Designing a nanobody against an Acidithiobacillus HicA toxin

The target is a HicA-family addiction module toxin from Acidithiobacillus, or possibly one domain of it. The binding site is formed mainly by helices and loops, including both ends of the target chain.

Target sequence: MNKREKLLAKAQMGAELSYSEFQTLLTQQGWRYSGHEGSHAKWVSPAGTRLMIQDSKGKAKRYQVRLFLKSLDKEVL

Starting nanobody: QVQLQESGGGLVQAGGSLRLSCAASGSGTVFVKYGWYRQAPGKEREFVATIGILGTTNYADSVKGRFTISRDNAKNTVYLQMNSLKPEDTAVYYCAVAVRAYVRGPDDYDYWGQGTQVTVSS

Folding the sequences together gives this model.
């Protein structure tokens, strides 16, 4: 299983991701970093959807990972 | 290398039901999106249904309420339950998979199956 497949499987199963793993996952799905507002980094999808994420003691917030996964489903044609 | 194999096609009377399956093999990959498409002779390949990584579904208007897509991630398999079949549903049915969410049409899918024939008689 390559790195992309590993991170997607991890996120889908609800396993905890590190903050850097979440950033990698976003990049792999074509999202781009678009700046900061305080502790939150703004990321934008290829379709223009925005998501704010934050580093929580080196970990990704579980609900933000779930919002990201929901965004992937919403952008299905 | 991922290989997709459809099964469950055949001949059925109008009003009948069929269940198509599509198993993915070769990598154990988790796909972001599964899709079903169909193509009748002399026509362009058309969208039937999709299902996303969290189970969100979309259907073509022509099949909505009659067809149900589902996925089994443990088996890397997608299904299409087809009820209340009509002669207009006659086509070769193809499954497809994508590793990225932003599929705008058939050209954006990463892997395609060989197709299974569905024939609905009057």
């Amino acid at each position: 299983m390559n790195k992309r497949e590993k991170l997607l499987a991890k996120a889908q199963m609800g396993a905890e991701l590190s903050y850097s793993e979440f950033q990698t996952l976003l990049t792999q799905q074509g999202w781009r970093y678009s700046g900061h507002e305080g502790s939150h980094a703004k990321w934008v999808s290829p379709a223009g959807t925005r998501l704010m994420i934050q580093d929580s003691k080196g970990k990704a917030k579980r609900y933000q990972v779930r919002l990201f996964l929901k965004s992937l489903d919403k952008e299905v044609l | 290398q991922v290989q997709l194999q459809e099964s469950g096609g055949g001949l059925v009377q109008a009003g009948g039901s069929l269940r198509l399956s599509c198993a993915a093999s070769g990598s154990g990959t988790v796909f972001v999106k599964y899709g079903w498409y169909r193509q009748a002779p002399g026509k362009e390949r058309e969208f039937v249904a999709t299902i996303g990584i969290l189970g969100t579904t979309n259907y073509a208007d022509s099949v909505k309420g009659r067809f149900t897509i589902s996925r089994d991630n443990a088996k890397n398999t997608v299904y299409l339950q087809m009820n209340s079949l009509k002669p207009e549903d006659t086509a070769v049915y193809y499954c497809a998979v994508a590793v990225r969410a932003y599929v705008r049409g058939p050209d954006d899918y990463d892997y395609w199956g060989q197709g299974t024939q569905v024939t609905v008689s009057s």

Residues are numbered sequentially along each chain, without an antibody numbering scheme. All structures and outcomes here come from computed models assessed at the interface, and none is measured. Each candidate carries substitutions in the nanobody and is compared with the best design so far, initially the starting sequence. Its substitutions are kept only if it ranks higher.

1. Problem: What does Ile53Asp+Gly55Lys in CDR2 do? Solution: Predicted binding is greatly reduced. Both original residues make backbone hydrogen bonds to the target's Asp73, and Ile53 also packs against and hydrogen bonds to the target's Gln12. The candidate cannot be placed reliably. An acid near Asp73 may be repelled, or the loop may need glycine's flexibility.

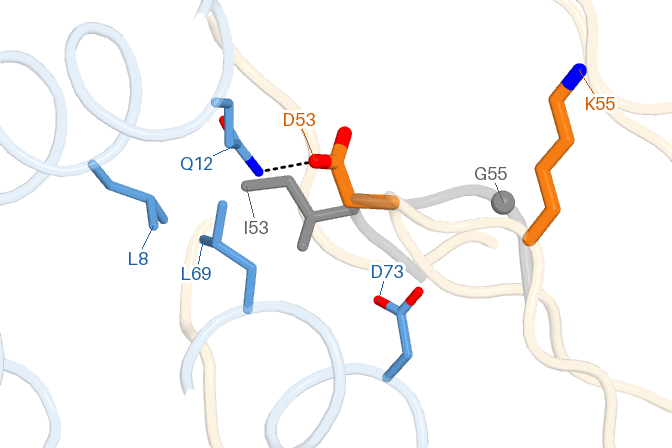
Ile53Asp+Gly55Lys beside the target's Gln12 and Asp73, with old side chains gray, new ones orange and target residues blue. These views use one predicted model apiece and draw its polar contacts as dashes; the discussion ignores those that don't recur across predictions.

2. Problem: How does Gly52Arg+Leu54Gln, also in CDR2, fare? Solution: It ranks far lower, with no dependable binding arrangement. Gly52 only grazes the target, whereas Leu54 lies against the target's Leu69, Lys70 and Asp73. Polar glutamine may suit that surface poorly, though the arginine could also be responsible.

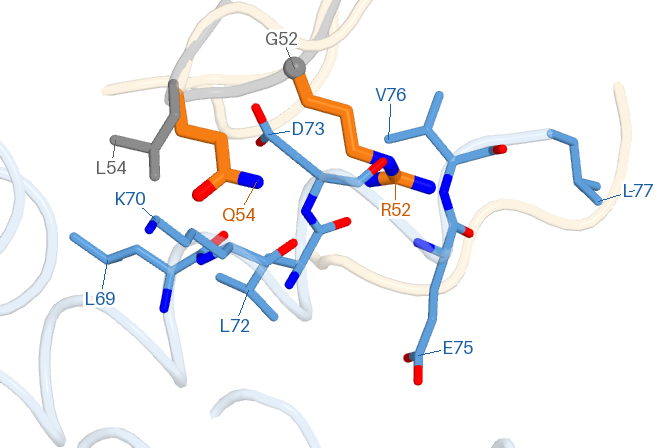
Gly52Arg+Leu54Gln laid onto the earlier design's pose, near the target's Leu69, Lys70 and Asp73.

3. Problem: What follows from Thr56Ala in CDR2 plus Arg104Lys in CDR3? Solution: Predicted binding is essentially unchanged. Alanine loses threonine's side-chain hydrogen bond to the target's Asp73 but keeps the backbone bond and packing. Lysine rests on the target's Leu77 as arginine does. The hydroxyl at position 56 therefore seems dispensable.

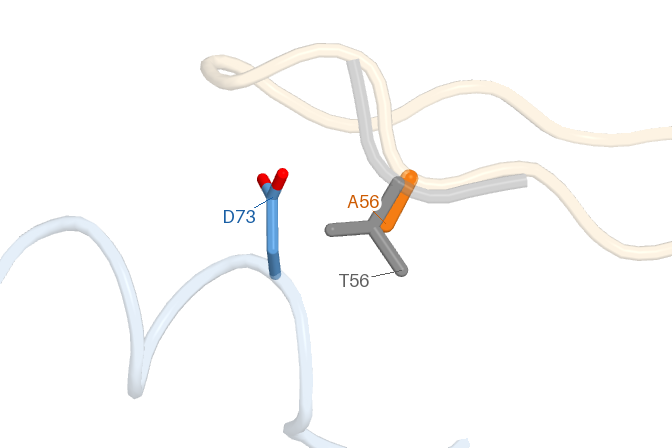
Thr56Ala beside the target's Asp73.

4. Problem: What is the effect of Thr29Tyr+Thr50Asp, in CDR1 and CDR2? Solution: The candidate ranks about level. Tyrosine takes over threonine's packing on the target's Glu5, while position 50 goes from brushing the target's Val76 to having no consistent contact. Both positions appear peripheral.

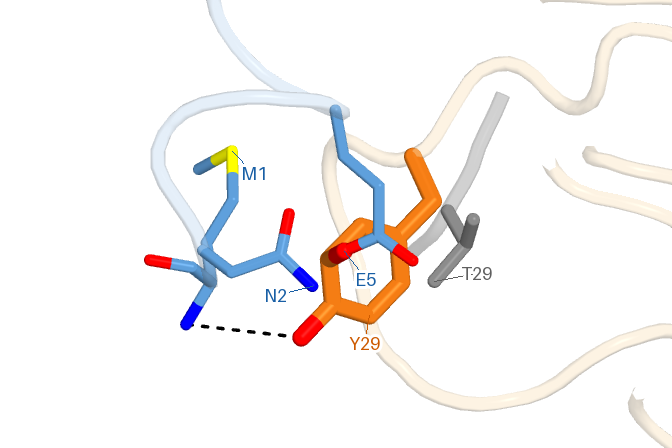
Thr29Tyr near the target's Met1, Asn2 and Glu5.

5. Problem: How does Val30Gln+Val32Thr in CDR1 compare? Solution: Predicted binding stays much the same. Glutamine retains the packing on the target's Ala9. Threonine, shaped like valine but more polar, keeps contact with the target's Leu8 and loses Leu72. This patch seems to tolerate some polarity.

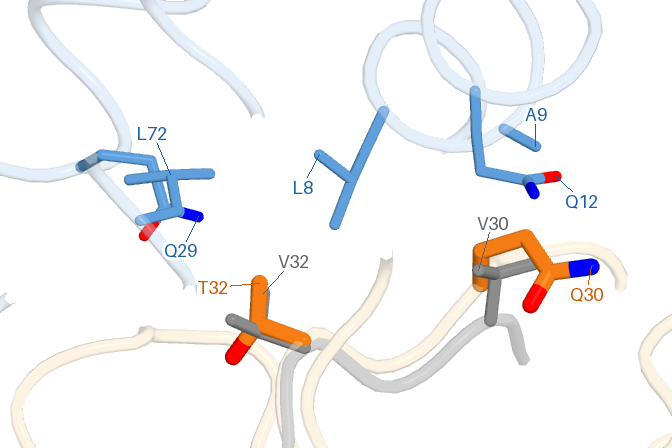
Val30Gln+Val32Thr near the target's Leu8, Ala9 and Leu72.

6. Problem: What happens with Ile53Ser+Tyr102Val, in CDR2 and CDR3? Solution: The pair is predicted to weaken binding severely, and the modelled complex becomes uncertain. Tyr102 hydrogen bonds to the target's Trp31 and Glu75 and packs on Pro46, a role valine lacks the reach and hydroxyl to fill. Serine also shortens the side chain facing the target's Gln12, so either loss could matter.

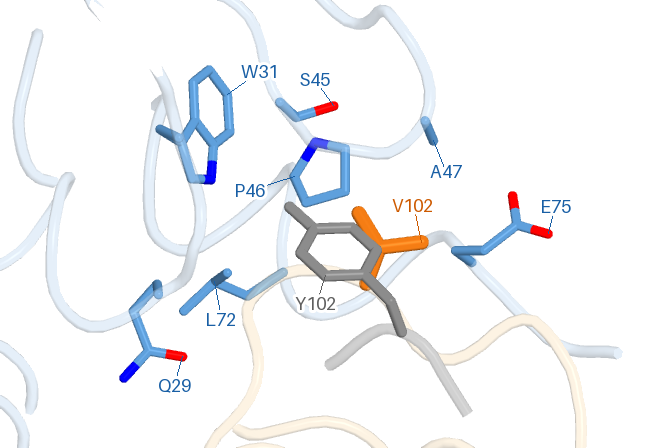
Tyr102Val near the target's Trp31, Pro46 and Glu75.

7. Problem: Where does Thr29Lys+Asn58Tyr, in CDR1 and CDR2, rank? Solution: It comes out about even. Despite its opposite charge, lysine only skims the target's Glu5, where threonine packs. Tyr58 turns a faint contact with the target's Val76 into packing, perhaps offsetting contacts lost by the nanobody's Val32 and Val99.

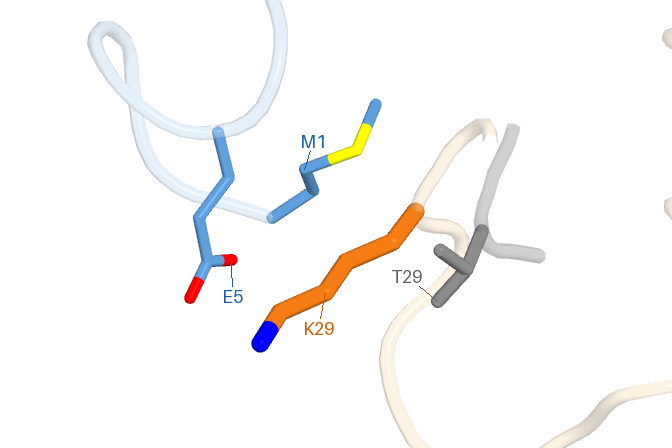
Thr29Lys near the target's Met1 and Glu5.

8. Problem: What does Asn58Ser+Ala101Leu, in CDR2 and CDR3, do? Solution: It is predicted to bind worse, and its position on the target is unclear. Asn58 hardly reaches the target, but Ala101 sits against the target's Leu72 with its backbone hydrogen bonded to Gln29. Crowding by leucine is the likelier cause, although neither substitution is tested alone.

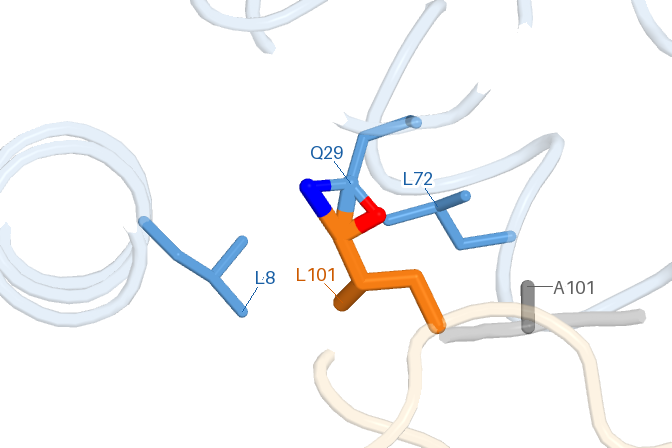
Ala101Leu among the target's Leu8, Gln29 and Leu72.

9. Problem: How does Ile53Leu+Gly55Ala in CDR2 fare? Solution: Predicted binding is reduced, and no trustworthy placement emerges. Both original residues hydrogen bond to the target's Asp73 through their backbones. Moving a branch point and adding a methyl group are small changes, which suggests that this turn is sensitive to shape, possibly at the glycine.

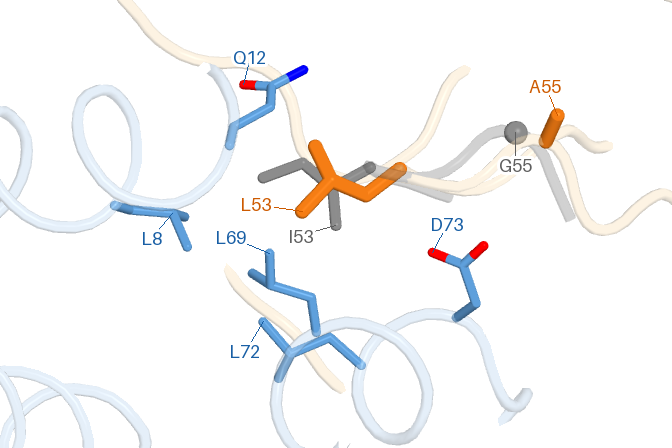
Ile53Leu+Gly55Ala near the target's Gln12, Leu69 and Asp73.

10. Problem: What results from Gly52Tyr+Thr56Lys in CDR2? Solution: The ranking hardly moves. Tyrosine packs on the target's Asp73, which glycine merely grazes. Lysine keeps position 56 against Asp73 but loses its hydrogen bonds, and several contacts slip in CDR1 and CDR3. Position 52 can evidently hold a large side chain in this combination.

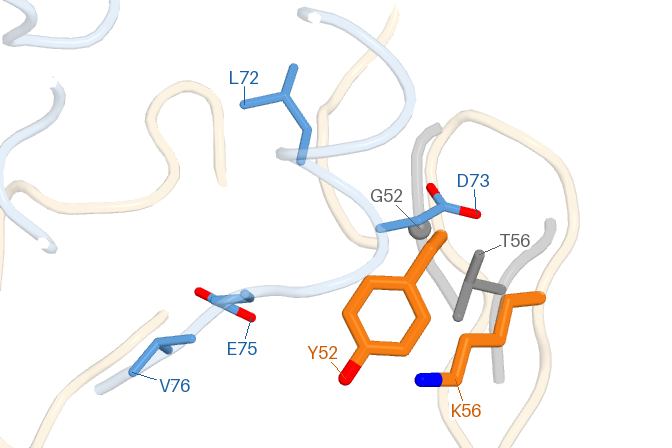
Gly52Tyr+Thr56Lys near the target's Leu72, Asp73 and Val76.

11. Problem: What is the effect of Arg100Lys+Val103Leu in CDR3? Solution: Predicted binding is improved, and this becomes the best design so far. Arg100 lies close to the target's similarly charged Arg4, whereas lysine lightly touches the target's Gln28 and Gln29. Position 103 still just brushes the target's Leu77. The nanobody's Tyr102 gains packing on the target's Ser45 and Leu72, so a better-seated loop may explain the gain, with neither substitution credited alone.

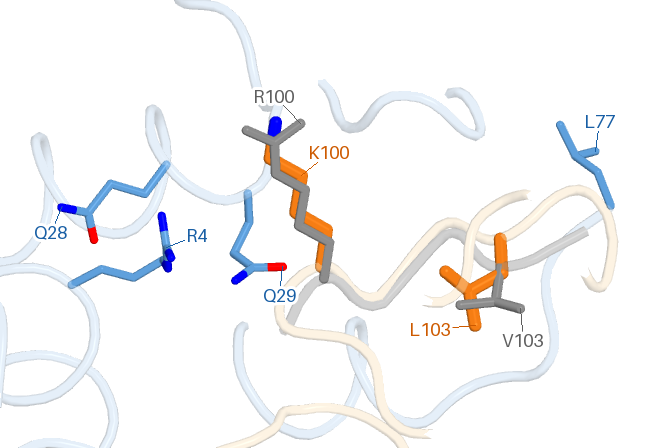
Arg100Lys+Val103Leu near the target's Arg4, Gln28, Gln29 and Leu77.

12. Problem: How does Lys33His+Tyr102Asn, in CDR1 and CDR3, compare? Solution: It ranks lower. Lys33 hydrogen bonds to the backbone of the target's Leu72 and Asp73, and histidine keeps only the Leu72 bond. Asparagine retains the target's Pro46 but gives up tyrosine's hydrogen bond to Trp31 and its packing on Trp31, Ser45, Ala47 and Leu72. New backbone bonds to the target's Glu75 and Leu77 apparently do not compensate.

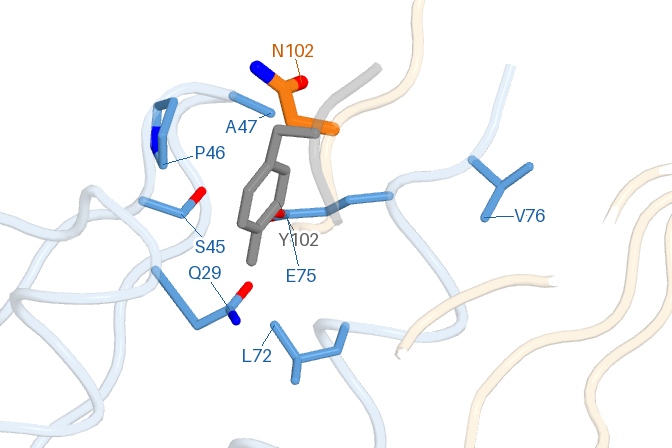
Tyr102Asn near the target's Ser45, Pro46, Ala47 and Leu72.

13. Problem: What follows from Lys33Tyr+Leu54Val, in CDR1 and CDR2? Solution: The pair is predicted to weaken binding. Valine preserves leucine's contacts, while tyrosine trades lysine's hydrogen bond to the target's Asp73 backbone for packing. The nanobody also loses backbone bonds to the target's Gln12 and Gln29. Lysine's flexible, charged side chain may suit the carbonyls at this helix end better than a ring does.

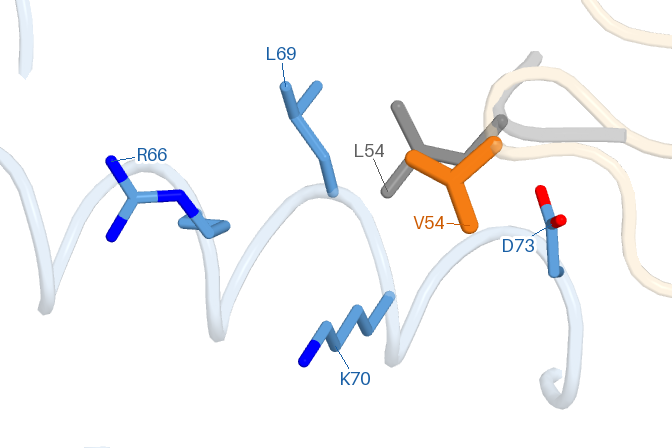
Leu54Val near the target's Leu69, Lys70 and Asp73.

14. Problem: What does Val99Tyr in CDR3 do? Solution: It is predicted to strengthen binding and is carried forward. Position 99 keeps its backbone bond to the target's Gln29 but no longer packs on Arg4. Elsewhere, the nanobody's Tyr109 gains packing on the target's Leu77, and Lys33 loses its bond to the target's Leu72. The gain belongs to this substitution, although the contacts do not clearly explain it.

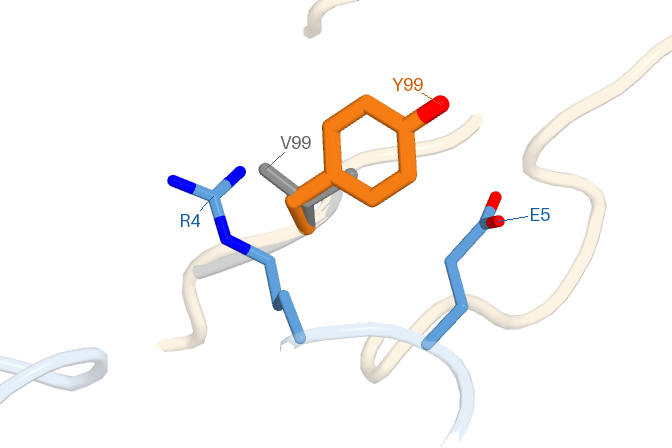
Val99Tyr near the target's Arg4 and Glu5.

15. Problem: Where does Tyr34Thr+Ile53Arg, in CDR1 and CDR2, rank? Solution: It ranks higher, and both substitutions are kept. Position 34 has no consistent target contact before or after. Arginine keeps the packing on the target's Gln12 and the backbone bond to Asp73, but loses Leu69 and the backbone bond to Gln12. The nanobody's Lys33 regains its bond to the target's Leu72, and both Lys33 and Leu54 gain packing on Asp73. Positive charge may suit this neighborhood, though Thr34 could act indirectly.

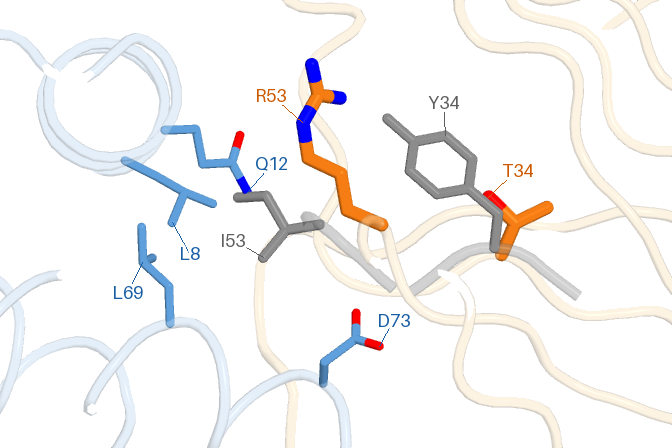
Tyr34Thr+Ile53Arg, with the target's Gln12, Leu69 and Asp73.

16. Problem: What happens with Gly52His+Ala101Arg, in CDR2 and CDR3? Solution: It is predicted to bind much worse and cannot be positioned with confidence. Gly52 only skirts the target's Asp73, while Ala101 fits against the target's Leu72 and bonds to Gln29. Since position 52 accepts tyrosine and Ala101Leu also appears in a lower-ranked pair, crowding at 101 is the more plausible cause.

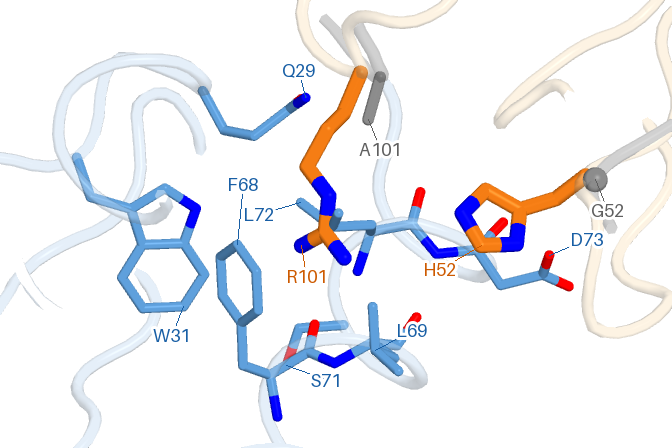
Gly52His+Ala101Arg laid onto the earlier design's pose, near the target's Gln29, Leu72 and Asp73.

17. Problem: How does Thr29Leu+Lys100Arg, in CDR1 and CDR3, fare? Solution: Predicted binding is improved, making this the best design so far. Neither residue at position 29 holds a steady contact, but neighboring Val30 gains packing on the target's Glu5 and a backbone bond to Gln12. Arg100 returns to its place near the target's Arg4, so that like-charge pairing is evidently tolerable. A shift in CDR1 may supply the gain.

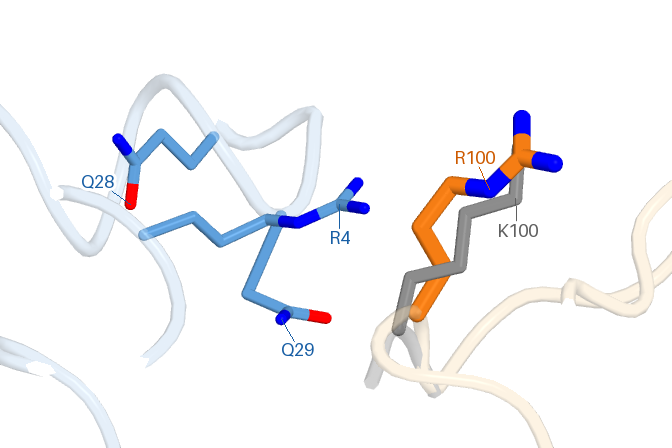
Lys100Arg near the target's Arg4, Gln28 and Gln29.

18. Problem: What is the effect of Arg53Ile+Tyr99Leu, in CDR2 and CDR3? Solution: Predicted binding is sharply reduced. Tyr99 by now packs on the target's Arg4, Glu5 and Leu8 and hydrogen bonds to Glu5; of these, leucine keeps only Arg4. Isoleucine adds packing on the target's Leu8 and Leu69 but replaces arginine's side-chain bond to Gln12 with a backbone one. The nanobody's Val30 also loses its new contacts. Added hydrophobic packing seems a poor exchange for these interactions.

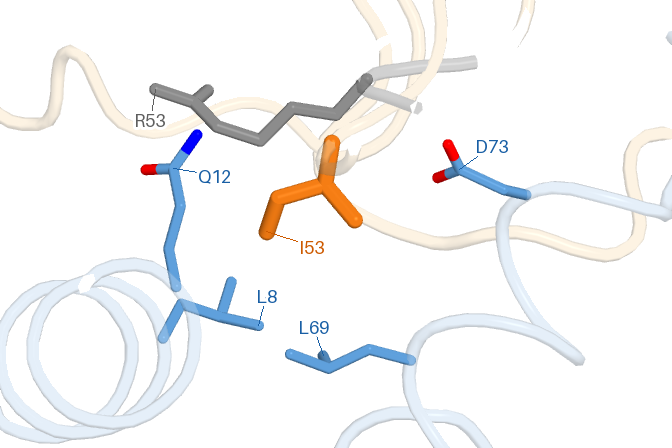
Arg53Ile near the target's Leu8, Gln12, Leu69 and Asp73.

19. Problem: What does Gly28Asn+Tyr99Phe, in CDR1 and CDR3, do? Solution: It ranks far lower, with no reliable model of the complex. Phenylalanine lacks the hydroxyl through which Tyr99 can bond to the target's Glu5. Gly28 makes only glancing contact with the target's Met1 and Glu5, but replacing it could reshape CDR1, so the hydroxyl's importance remains an inference.

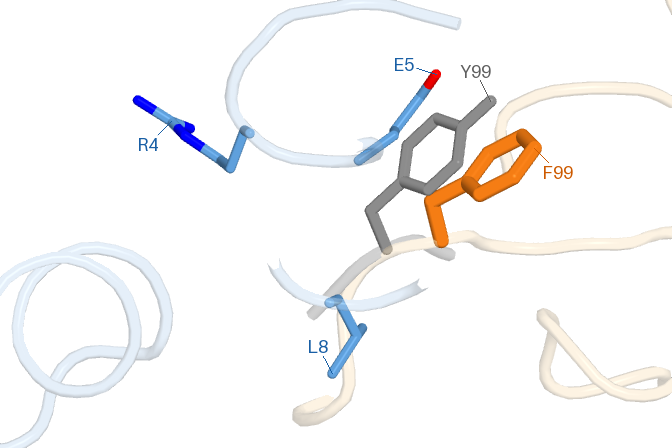
Tyr99Phe near the target's Arg4, Glu5 and Leu8.

The best design overall is candidate 17, which carries Thr29Leu+Tyr34Thr+Ile53Arg+Val99Tyr+Val103Leu, with Arg100 restored. It is predicted to bind far better than the starting nanobody, and its interface is modelled with confidence.

Final nanobody: QVQLQESGGGLVQAGGSLRLSCAASGSGLVFVKTGWYRQAPGKEREFVATIGRLGTTNYADSVKGRFTISRDNAKNTVYLQMNSLKPEDTAVYYCAVAYRAYLRGPDDYDYWGQGTQVTVSS

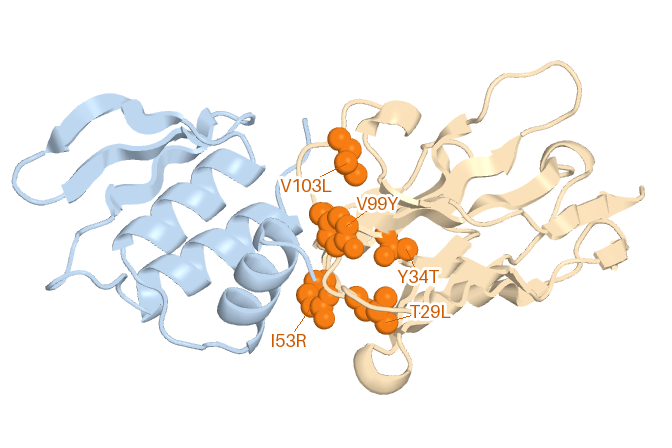
The final complex, with the target pale blue, the nanobody pale orange and side chains that differ from the start as orange spheres.

Against this target, the predictions favor a CDR2 turn whose backbone, from positions 53 to 56, hydrogen bonds to the target's Asp73. They favor a long, positive arginine at 53 to reach the target's Gln12, leucine at 54 and glycine at 55. In CDR1, Lys33 supplies hydrogen bonds to the target's backbone at Leu72 and Glu75, while Val30 and Val32 cover Leu8.

In CDR3, the predictions favor tyrosine at both 99 and 102, each combining broad packing with hydrogen bonding. Tyr99 meets the target's Arg4, Glu5 and Leu8, and Tyr102 lies among the target's Trp31, Ser45, Pro46, Leu72 and Glu75. Between them, a small Ala101 fits against the target's Leu72. The nanobody's Asp110 adds a salt bridge to the target's Arg4, although its value is untested.

Nanobody positions 29, 56 and 104 appear tolerant. The predictions argue against enlarging Gly55 or Ala101, putting a small or acidic residue at 53, placing a ring at 33, or replacing either tyrosine. Only the gain from Val99Tyr is isolated, so the other preferences rest on paired substitutions and are less certain.